The target was the CS domain of NudC domain-containing protein 1 from Xenopus laevis.

Target sequence: KREPLYNWQQTGEEVTLTFLLPEGKTKEDLNIKFLPGEIDISIKDQGTFLKGQLYSDVDCESSAWIMKEGRGVEVTLTKREPGCTWAELV

Starting antibody Fv, with each chain numbered sequentially: VH: QVQLVQSGAEVKKPGASVKVSCKASGYTFTKHFINWMRQAPGQGLEWMGWIYPKTGKTKYADKFQGRVTFTLDTSISTAYMELSRLRSDDTAVYYCARQGETDASLDYWGQGTLVTVSS VL: DVVMTQSPLSLPVTLGQPASISCRSSQSVLASNGDIFLHWYLQKPGQSPQLLIYKASNRASGVPDRFSGSGSGTDFTLKISRVEAEDVGVYYCMQALHMPYTFGQGTKLEIK

Here is the predicted structure of the unmutated complex.
């Protein structure tokens, strides 16, 4: 089975996006723009990783990302409409 | 252990309002939406809406918009549902239920509150 | 609104025999990450509903393994491998992907 480029999950309040940085990249290579209705993730020297219209709006001020163990990245998007179940990320 | 305990049965006349309480225990009250449902005698379940204790945000099913209000007292981990301008077809058992964090299931339910509206 | 259609609405079963309940949604309840927002509840006589199966196939805590759920997209099945007296009640499916959340009409399981 083909692995997706990213995985996403949700609670009533948040959407969590996880992916692996390509081998040889670090957090300094990662650019994530938090926009209310858009996800925009790019990686230095590789271009766009994920860009598109989000299923629903998010609160940019409470959205964030962190590095996880290894090359893992976790992006947390705070739903502007909590309780809205998302059928898709983008 | 998660528990939701509702207030007792009510008998109301048409045009009145009713307020049902739902006291939660055994979990972090602010981490879970509280949903409200009703069930008319011999009928199925109907979703009325939810309230999010962390923020106070509410969502009401269109059918109840304008007549139902959800409120909270977070100091005693209690949610309230108030239904106004009651009519005889509002006679039902009213339930509160906790929403699962990741799956939107209704994993724990109150015991139900019978509201009877009769002239 | 997403319409949830259960069949049968009345299900008389002999003790110890299997039972099967169908639930069909008018729209897909499958999210793009594979999550299925379809849940089953049992309401025993005189009681409030209780969660049986969440996300189509996962048993809630304390639910015996004779209960199983399956399906995807729009067609779902709840199965009881060997019906016991305590299984009597009304079974509801519910979808929680689309607002408003909606329930099926209920399937009343009785022992004949």
């Amino acid at each position: 089975k083909r692995e997706p480029l990213y995985n996403w999950q949700q609670t009533g309040e948040e959407v969590t996006l996880t992916f692996l940085l390509p081998e040889g990249k670090t957090k300094e290579d990662l650019n994530i723009k938090f926009l209310p209705g858009e996800i925009d993730i790019s990686i230095k020297d590789q271009g766009t990783f994920l860009k598109g219209q989000l299923y629903s709006d998010v609160d940019c001020e409470s959205s964030a990302w962190i590095m996880k163990e290894g090359r893992g990245v976790e992006v947390t998007l705070t739903k502007r409409e909590p309780g809205c179940t998302w059928a898709e990320l983008v | 252990q998660v528990q939701l305990v509702q207030s007792g049965a009510e008998v109301k006349k048409p045009g009145a309002s009713v307020k049902v309480s739902c006291k939660a225990s055994g979990y972090t009250f602010t981490k879970h939406f509280i949903n409200w449902m009703r069930q008319a005698p011999g009928q199925g379940l109907e979703w009325m809406g939810w309230i999010y204790p962390k923020t106070g945000k509410t969502k009401y099913a269109d059918k109840f918009q304008g007549r139902v209000t959800f409120t909270l007292d977070t100091s005693i981990s209690t949610a309230y549902m108030e239904l106004s301008r009651l009519r005889s077809d509002d006679t039902a058992v009213y339930y509160c239920a906790r929403q699962g964090e990741t799956d939107a299931s209704l994993d724990y339910w109150g015991q139900g509150t019978l509201v009877t509206v009769s002239s | 609104d997403v319409v949830m259609t259960q069949s049968p609405l009345s299900l008389p079963v002999t003790l110890g025999q299997p039972a099967s309940i169908s639930c069909r949604s008018s729209q897909s309840v499958l999210a793009s990450n594979g999550d299925i927002f379809l849940h089953w509840y049992l309401q025993k006589p005189g009681q409030s509903p209780q969660l049986l199966i969440y996300k189509a196939s996962n048993r809630a805590s304390g639910v015996p393994d004779r209960f199983s759920g399956s399906g995807s997209g729009t067609d779902f099945t709840l199965k009881i491998s060997r019906v016991e007296a305590e299984d009597v009640g009304v079974y509801y499916c519910m979808q929680a992907l689309h607002m408003p959340y909606t329930f099926g009409q209920g399937t009343k399981l009785e022992i004949k």

However plausible they look, the structures and binding effects described here were all computed, not measured.

## Heavy-chain F33Y

Heavy-chain F33Y was probably a poorer predicted binder than the starting design, which remained the template (the best design so far). The phenylalanine had rested against target G12, P82 and G83. Tyrosine kept that packing and hydrogen-bonded to the backbone of the same residues, while heavy-chain K57 gained a bond to the backbone of target R80. These added contacts did not explain the apparent decline.

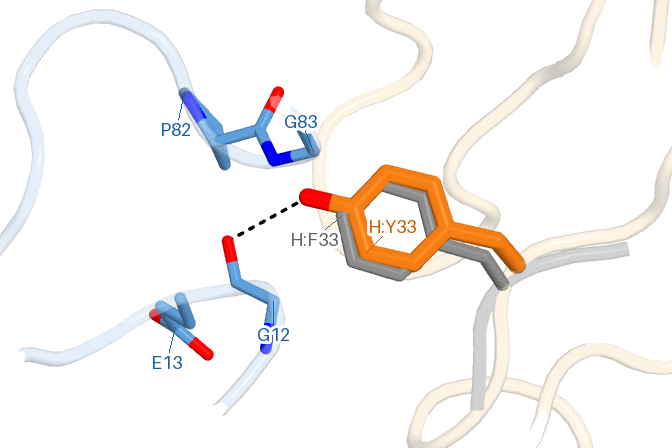
Heavy-chain F33Y, with the old side chain in gray, the new one in orange, and target G12, E13, P82 and G83 in blue. These views use one predicted model apiece and draw its polar contacts as dashes; the text counts only contacts that most of the models share.

## Light-chain L97T

With light-chain L97T, predicted affinity was far lower. This CDR-L3 leucine had packed against target T85 and A87, and the variant could not be placed on the target with confidence. Threonine is shorter and more polar, so it may have been unable to cover the same patch.

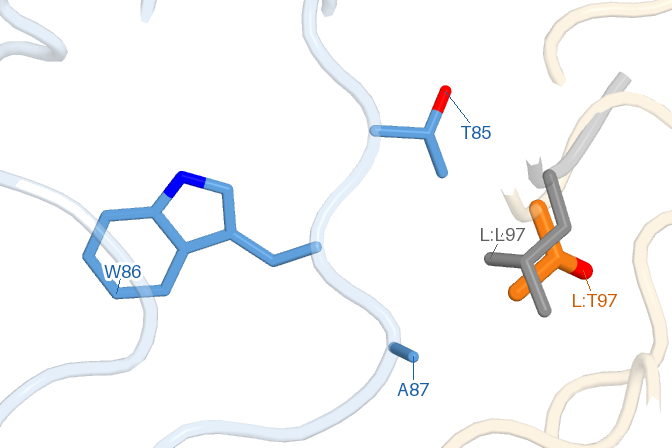
Light-chain L97T beside target T85, W86 and A87.

## Light-chain N33F

The light-chain N33F variant scored far below the template. In CDR-L1, the asparagine had both lain against target W8 and hydrogen-bonded to its backbone. A phenylalanine side chain cannot make that bond and needs more room. Either could have mattered, but there was no reliable pose from which to tell.

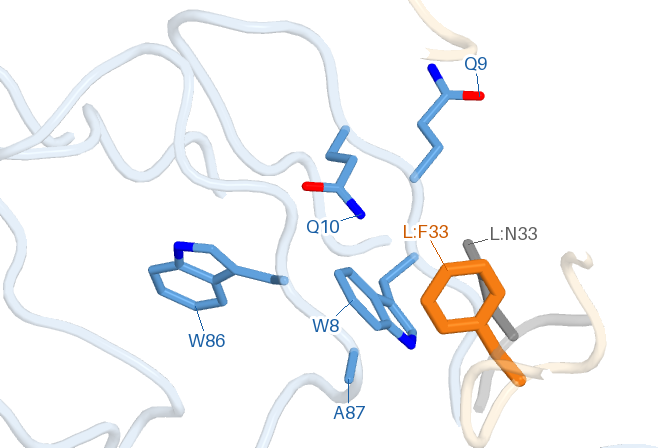
Light-chain N33F with target W8, Q9, Q10, W86 and A87.

## Light-chain S32Y

Light-chain S32Y was predicted to bind worse. The serine had hydrogen-bonded to target W8, packed against target E88 and shared a backbone-to-backbone hydrogen bond with target A87. With tyrosine the binding geometry became uncertain, perhaps because a large, rigid ring was hard to fit where the backbones met.

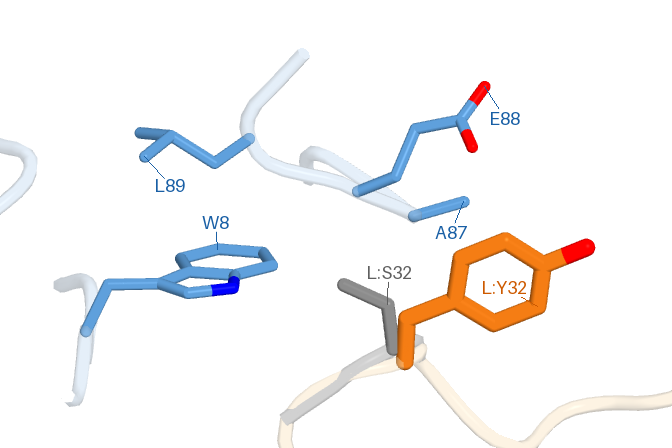
Light-chain S32Y near target W8, A87, E88 and L89.

## Light-chain S32R

Light-chain S32R left predicted affinity about the same and was not kept. Arginine preserved the backbone bond to target A87 and the packing against target E88, but exchanged the hydrogen bond to target W8 for a salt bridge with that glutamate. Heavy-chain K57 also bonded to the backbone of target R80. The gains and the loss may have roughly cancelled.

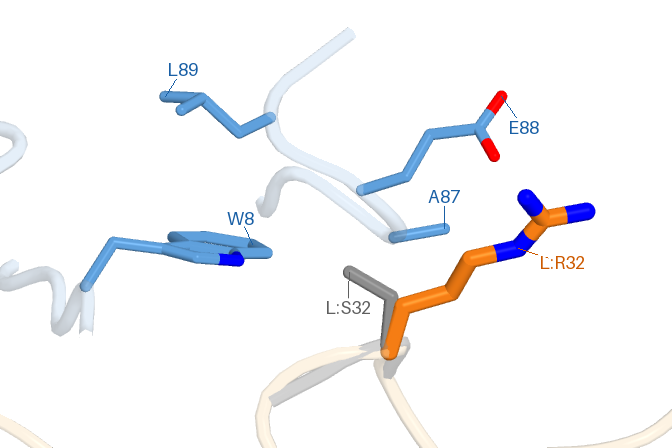
Light-chain S32R near target W8, A87, E88 and L89.

## Heavy-chain A104L

Heavy-chain A104L was predicted to bind better, and this variant became the template. The CDR-H3 alanine had made no consistent contact with the target, whereas leucine reached target T85 and packed against it. Threonine has a methyl group as well as a hydroxyl, so the longer side chain plausibly helped by burying some nonpolar surface.

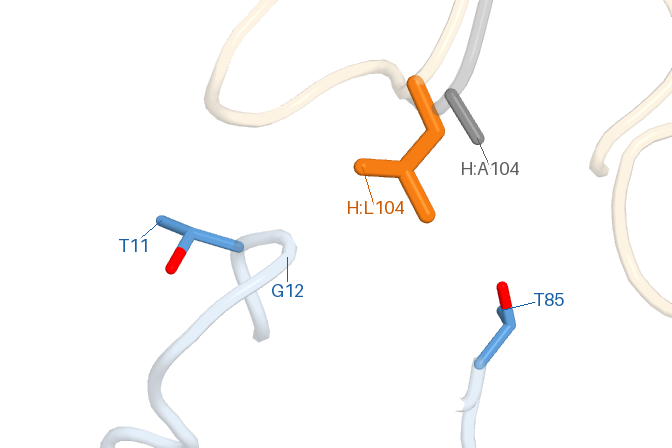
Heavy-chain A104L with target T11, G12 and T85.

## Light-chain A31W

By the model, light-chain A31W made the Fv far less likely to bind than the new template. The alanine had nestled against target W8 and A87, and with tryptophan no dependable pose emerged. A space suited to a methyl group probably could not take an indole ring without displacing CDR-L1.

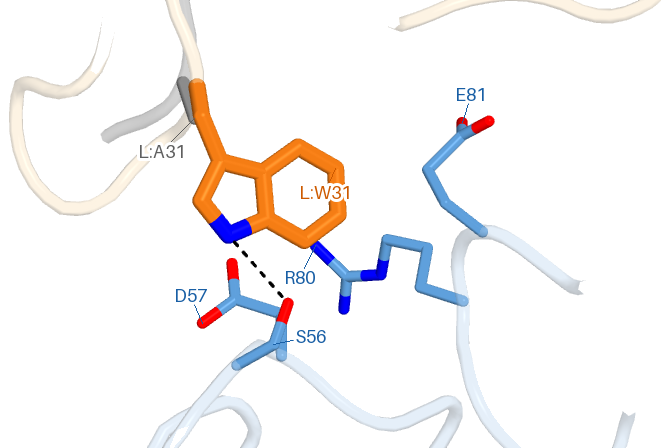
Light-chain A31W, with the earlier binder overlaid on the variant's pose and target S56, D57, R80 and E81 drawn.

## Light-chain L30W

The light-chain L30W variant scored about level with the template, which stayed in place. Leucine had made no stable target contact, and tryptophan only grazed target A87. Bulk seemed easier to accommodate here than at light-chain position 31, presumably because this side chain lay mostly outside the interface.

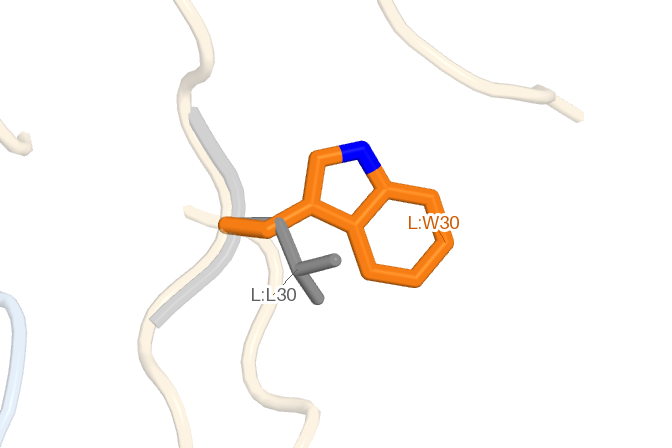
Light-chain L30W, with no target residue near enough to draw.

## Heavy-chain L104D

Predicted affinity was lower with heavy-chain L104D. Aspartate hydrogen-bonded to target T85 where leucine had packed against it, and heavy-chain Y52 lost its packing against target E13. Taking a carboxylate out of water is costly, and the new bond probably failed to repay both that cost and the lost nonpolar contact.

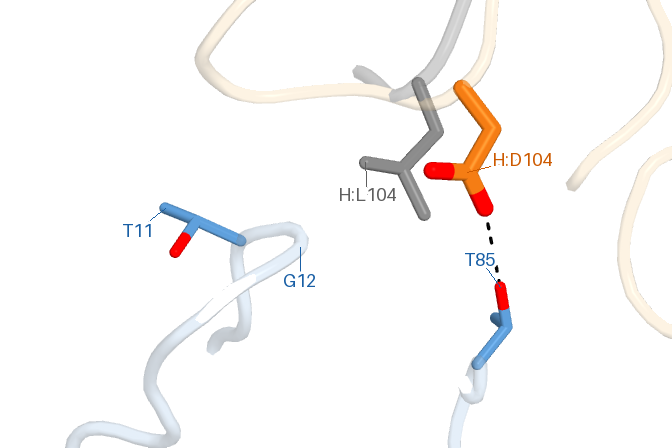
Heavy-chain L104D beside target T11, G12 and T85.

## Heavy-chain W50Q

Heavy-chain W50Q was predicted to bind about as well as the template and was not adopted. The CDR-H2 tryptophan had covered target P82 and G83, which glutamine hardly reached. Other residues may have compensated: heavy-chain K59 formed a salt bridge with target E81, light-chain M99 packed against target G83, and light-chain Y101 hydrogen-bonded to that glycine's backbone.

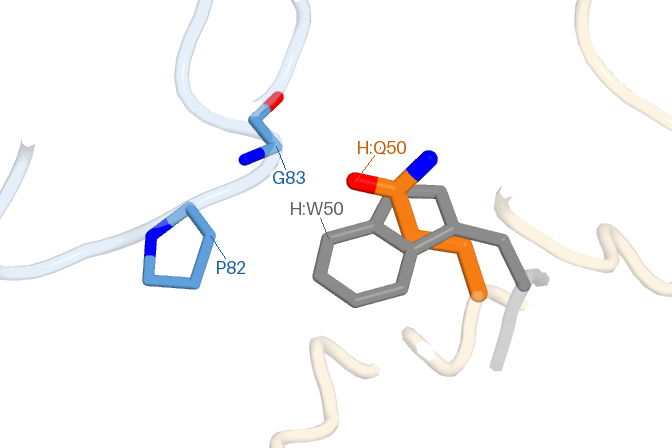
Heavy-chain W50Q with target P82 and G83.

## Light-chain V29L

Light-chain V29L scored slightly above the template and was carried forward alongside heavy-chain A104L. Neither valine nor leucine held a steady contact with the target, and light-chain F37 lost its packing against target Q10, so the contacts did not account for the gain. A subtle shift in how CDR-L1 was supported is one possibility.

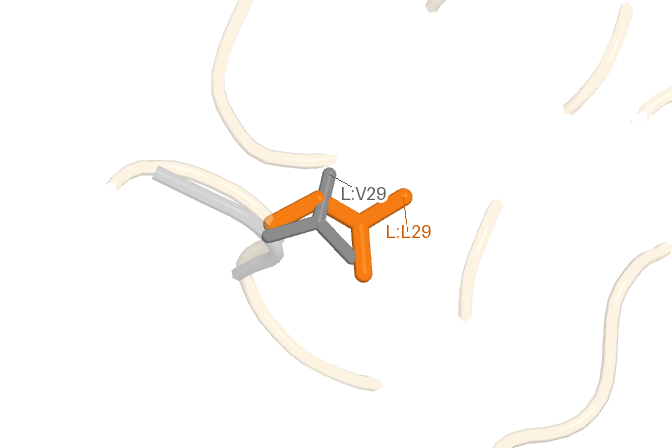
Light-chain V29L, with no target residue within drawing range.

## Heavy-chain T55K

Heavy-chain T55K gave a slightly better predicted binder, which took over as the template. Threonine had made no lasting target contact, but lysine extended from CDR-H2 to form a salt bridge with target E13. That glutamate already paired with heavy-chain K54, which may be why another positive charge added only a little.

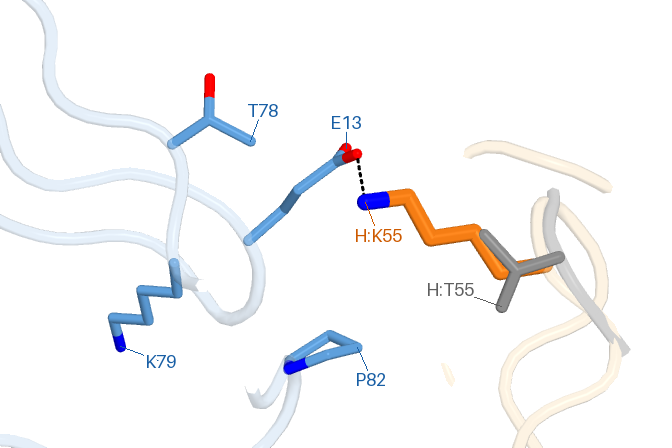
Heavy-chain T55K with target E13, T78, K79 and P82.

## Light-chain S32G

With light-chain S32G, predicted affinity hardly moved, and the template kept its serine. Glycine gave up the hydrogen bond to target W8 and the packing against target E88 but retained the backbone bond to target A87. Heavy-chain E101 and L104 both gained contact with target T11. Together with the arginine variant, this suggested that the backbone mattered more here than the serine hydroxyl.

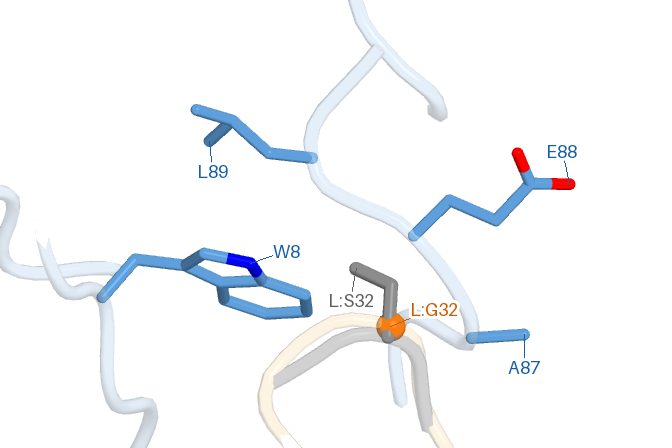
Light-chain S32G near target W8, A87, E88 and L89.

## Heavy-chain L104D on the updated template

Repeated with light-chain V29L and heavy-chain T55K present, heavy-chain L104D was again predicted to bind worse. This time aspartate only brushed target T11, G12 and T85, and heavy-chain K57 lost its contact with target P82. Both aspartate variants gave up leucine's packing against target T85, supporting the inference that a nonpolar side chain suited this spot.

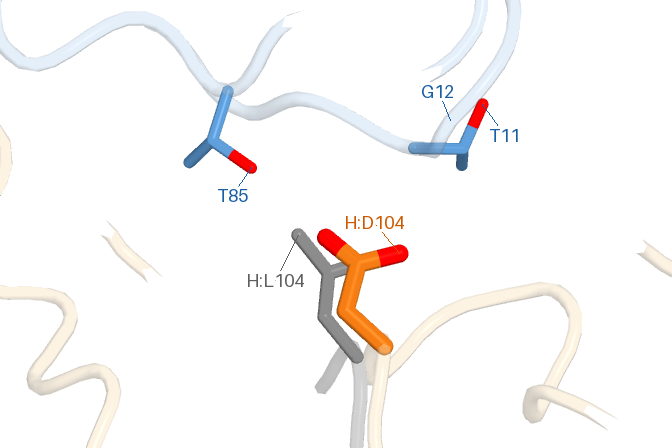
Heavy-chain L104D shown with target T11, G12 and T85.

## Light-chain A60F

Light-chain A60F was about as likely to bind as the template, by the model, and was left out. Neither side chain at this CDR-L2 position engaged the target steadily, so the added ring apparently had nothing to work with. Heavy-chain L104 picked up packing against target T11, with no evident benefit.

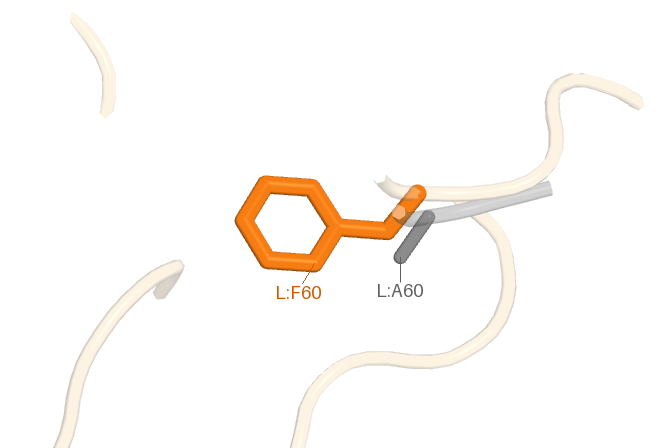
Light-chain A60F, with no target residue close enough to show.

## Heavy-chain T102D

Heavy-chain T102D made no appreciable difference to predicted affinity, and the template was unchanged. Threonine and aspartate alike only skimmed target Q10 and T11, neither of which offers a positive charge to a carboxylate. Elsewhere, heavy-chain E101 gained packing against target T11, while heavy-chain W50 and K57 lost theirs against target P82.

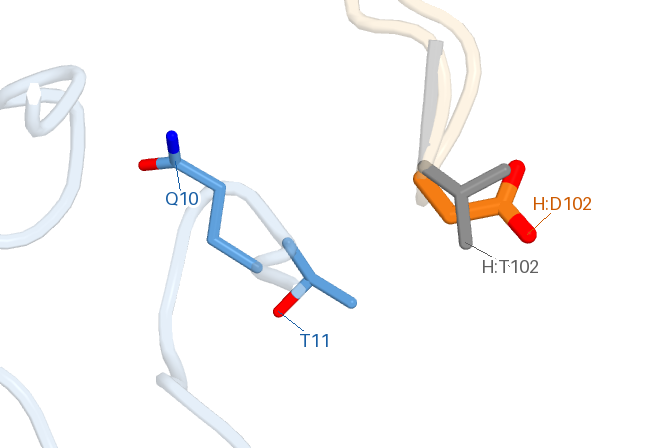
Heavy-chain T102D beside target Q10 and T11.

## Heavy-chain W50M

The heavy-chain W50M variant was a comparable predicted binder and did not replace the template. Methionine kept tryptophan's contact with target G83 but not with target P82. Heavy-chain K57 and K59 formed salt bridges with target E81, and the latter lysine also packed against target G83. As with glutamine, neighbors may have made up for the missing ring.

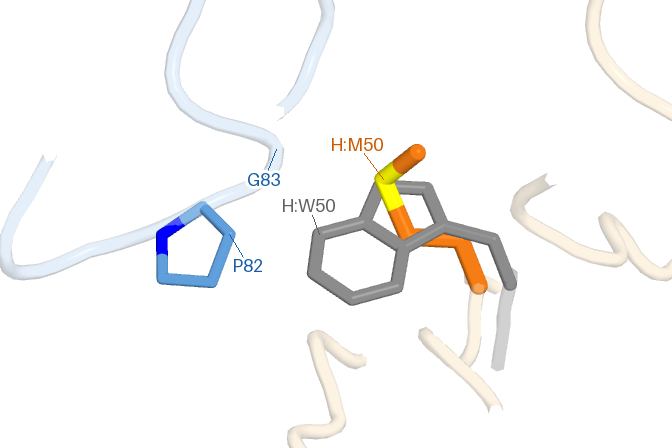
Heavy-chain W50M with target P82 and G83.

## Light-chain F37L

Light-chain F37L scored roughly even with the template and was not retained. Phenylalanine had packed against target T85, which leucine touched only lightly. Heavy-chain L104 also moved its packing from target T85 to target Q10 and T11, so a redistribution of contacts may have absorbed the change.

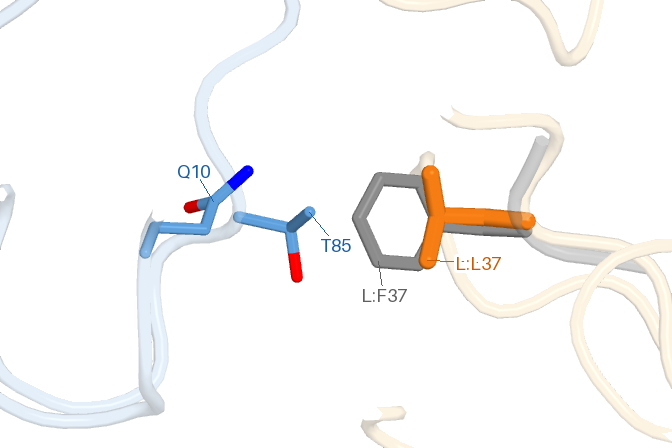
Light-chain F37L near target Q10 and T85.

## What the predictions favored

The best design combined heavy-chain A104L, heavy-chain T55K and light-chain V29L. It was predicted to bind far better than the starting Fv, although confidence in its modelled interface was moderate.

Final sequence: VH: QVQLVQSGAEVKKPGASVKVSCKASGYTFTKHFINWMRQAPGQGLEWMGWIYPKKGKTKYADKFQGRVTFTLDTSISTAYMELSRLRSDDTAVYYCARQGETDLSLDYWGQGTLVTVSS VL: DVVMTQSPLSLPVTLGQPASISCRSSQSLLASNGDIFLHWYLQKPGQSPQLLIYKASNRASGVPDRFSGSGSGTDFTLKISRVEAEDVGVYYCMQALHMPYTFGQGTKLEIK

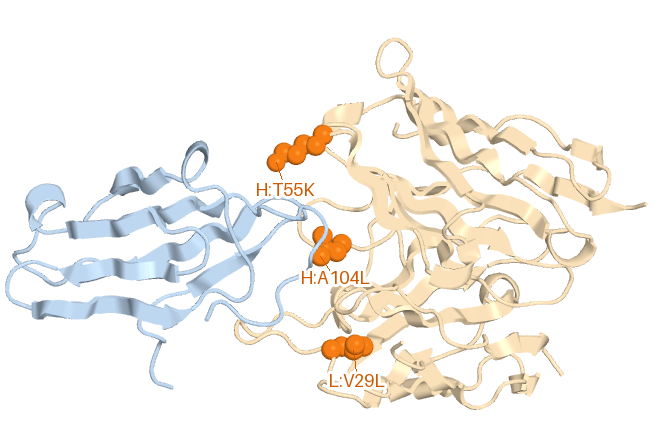
The whole final complex, with the target in pale blue, the binder in pale orange and the side chains that differ from the start as orange spheres.

On the light chain, the predictions favored a close fit around target W8, T85 and A87. That meant a small side chain at light-chain A31, a compact hydrogen-bonding one at light-chain N33 and a hydrophobic one at light-chain L97, though each preference rested on a single substitution. Light-chain position 32 accepted serine, glycine or arginine, all of which kept the backbone bond to target A87. Leucine was slightly preferred at light-chain position 29, apparently indirectly.

On the heavy chain, they favored nonpolar L104 near target T85 and, more modestly, positively charged K55 joining heavy-chain Y52 and K54 at target E13. Heavy-chain F33 and W50 covered target P82 and G83. The former was probably best without an added hydroxyl, while the latter could give way to glutamine or methionine.

The changes to avoid, by these predictions, were bulky aromatics at light-chain positions 31 to 33, a short polar replacement for light-chain L97, and aspartate at heavy-chain position 104, even when it offered a new hydrogen bond.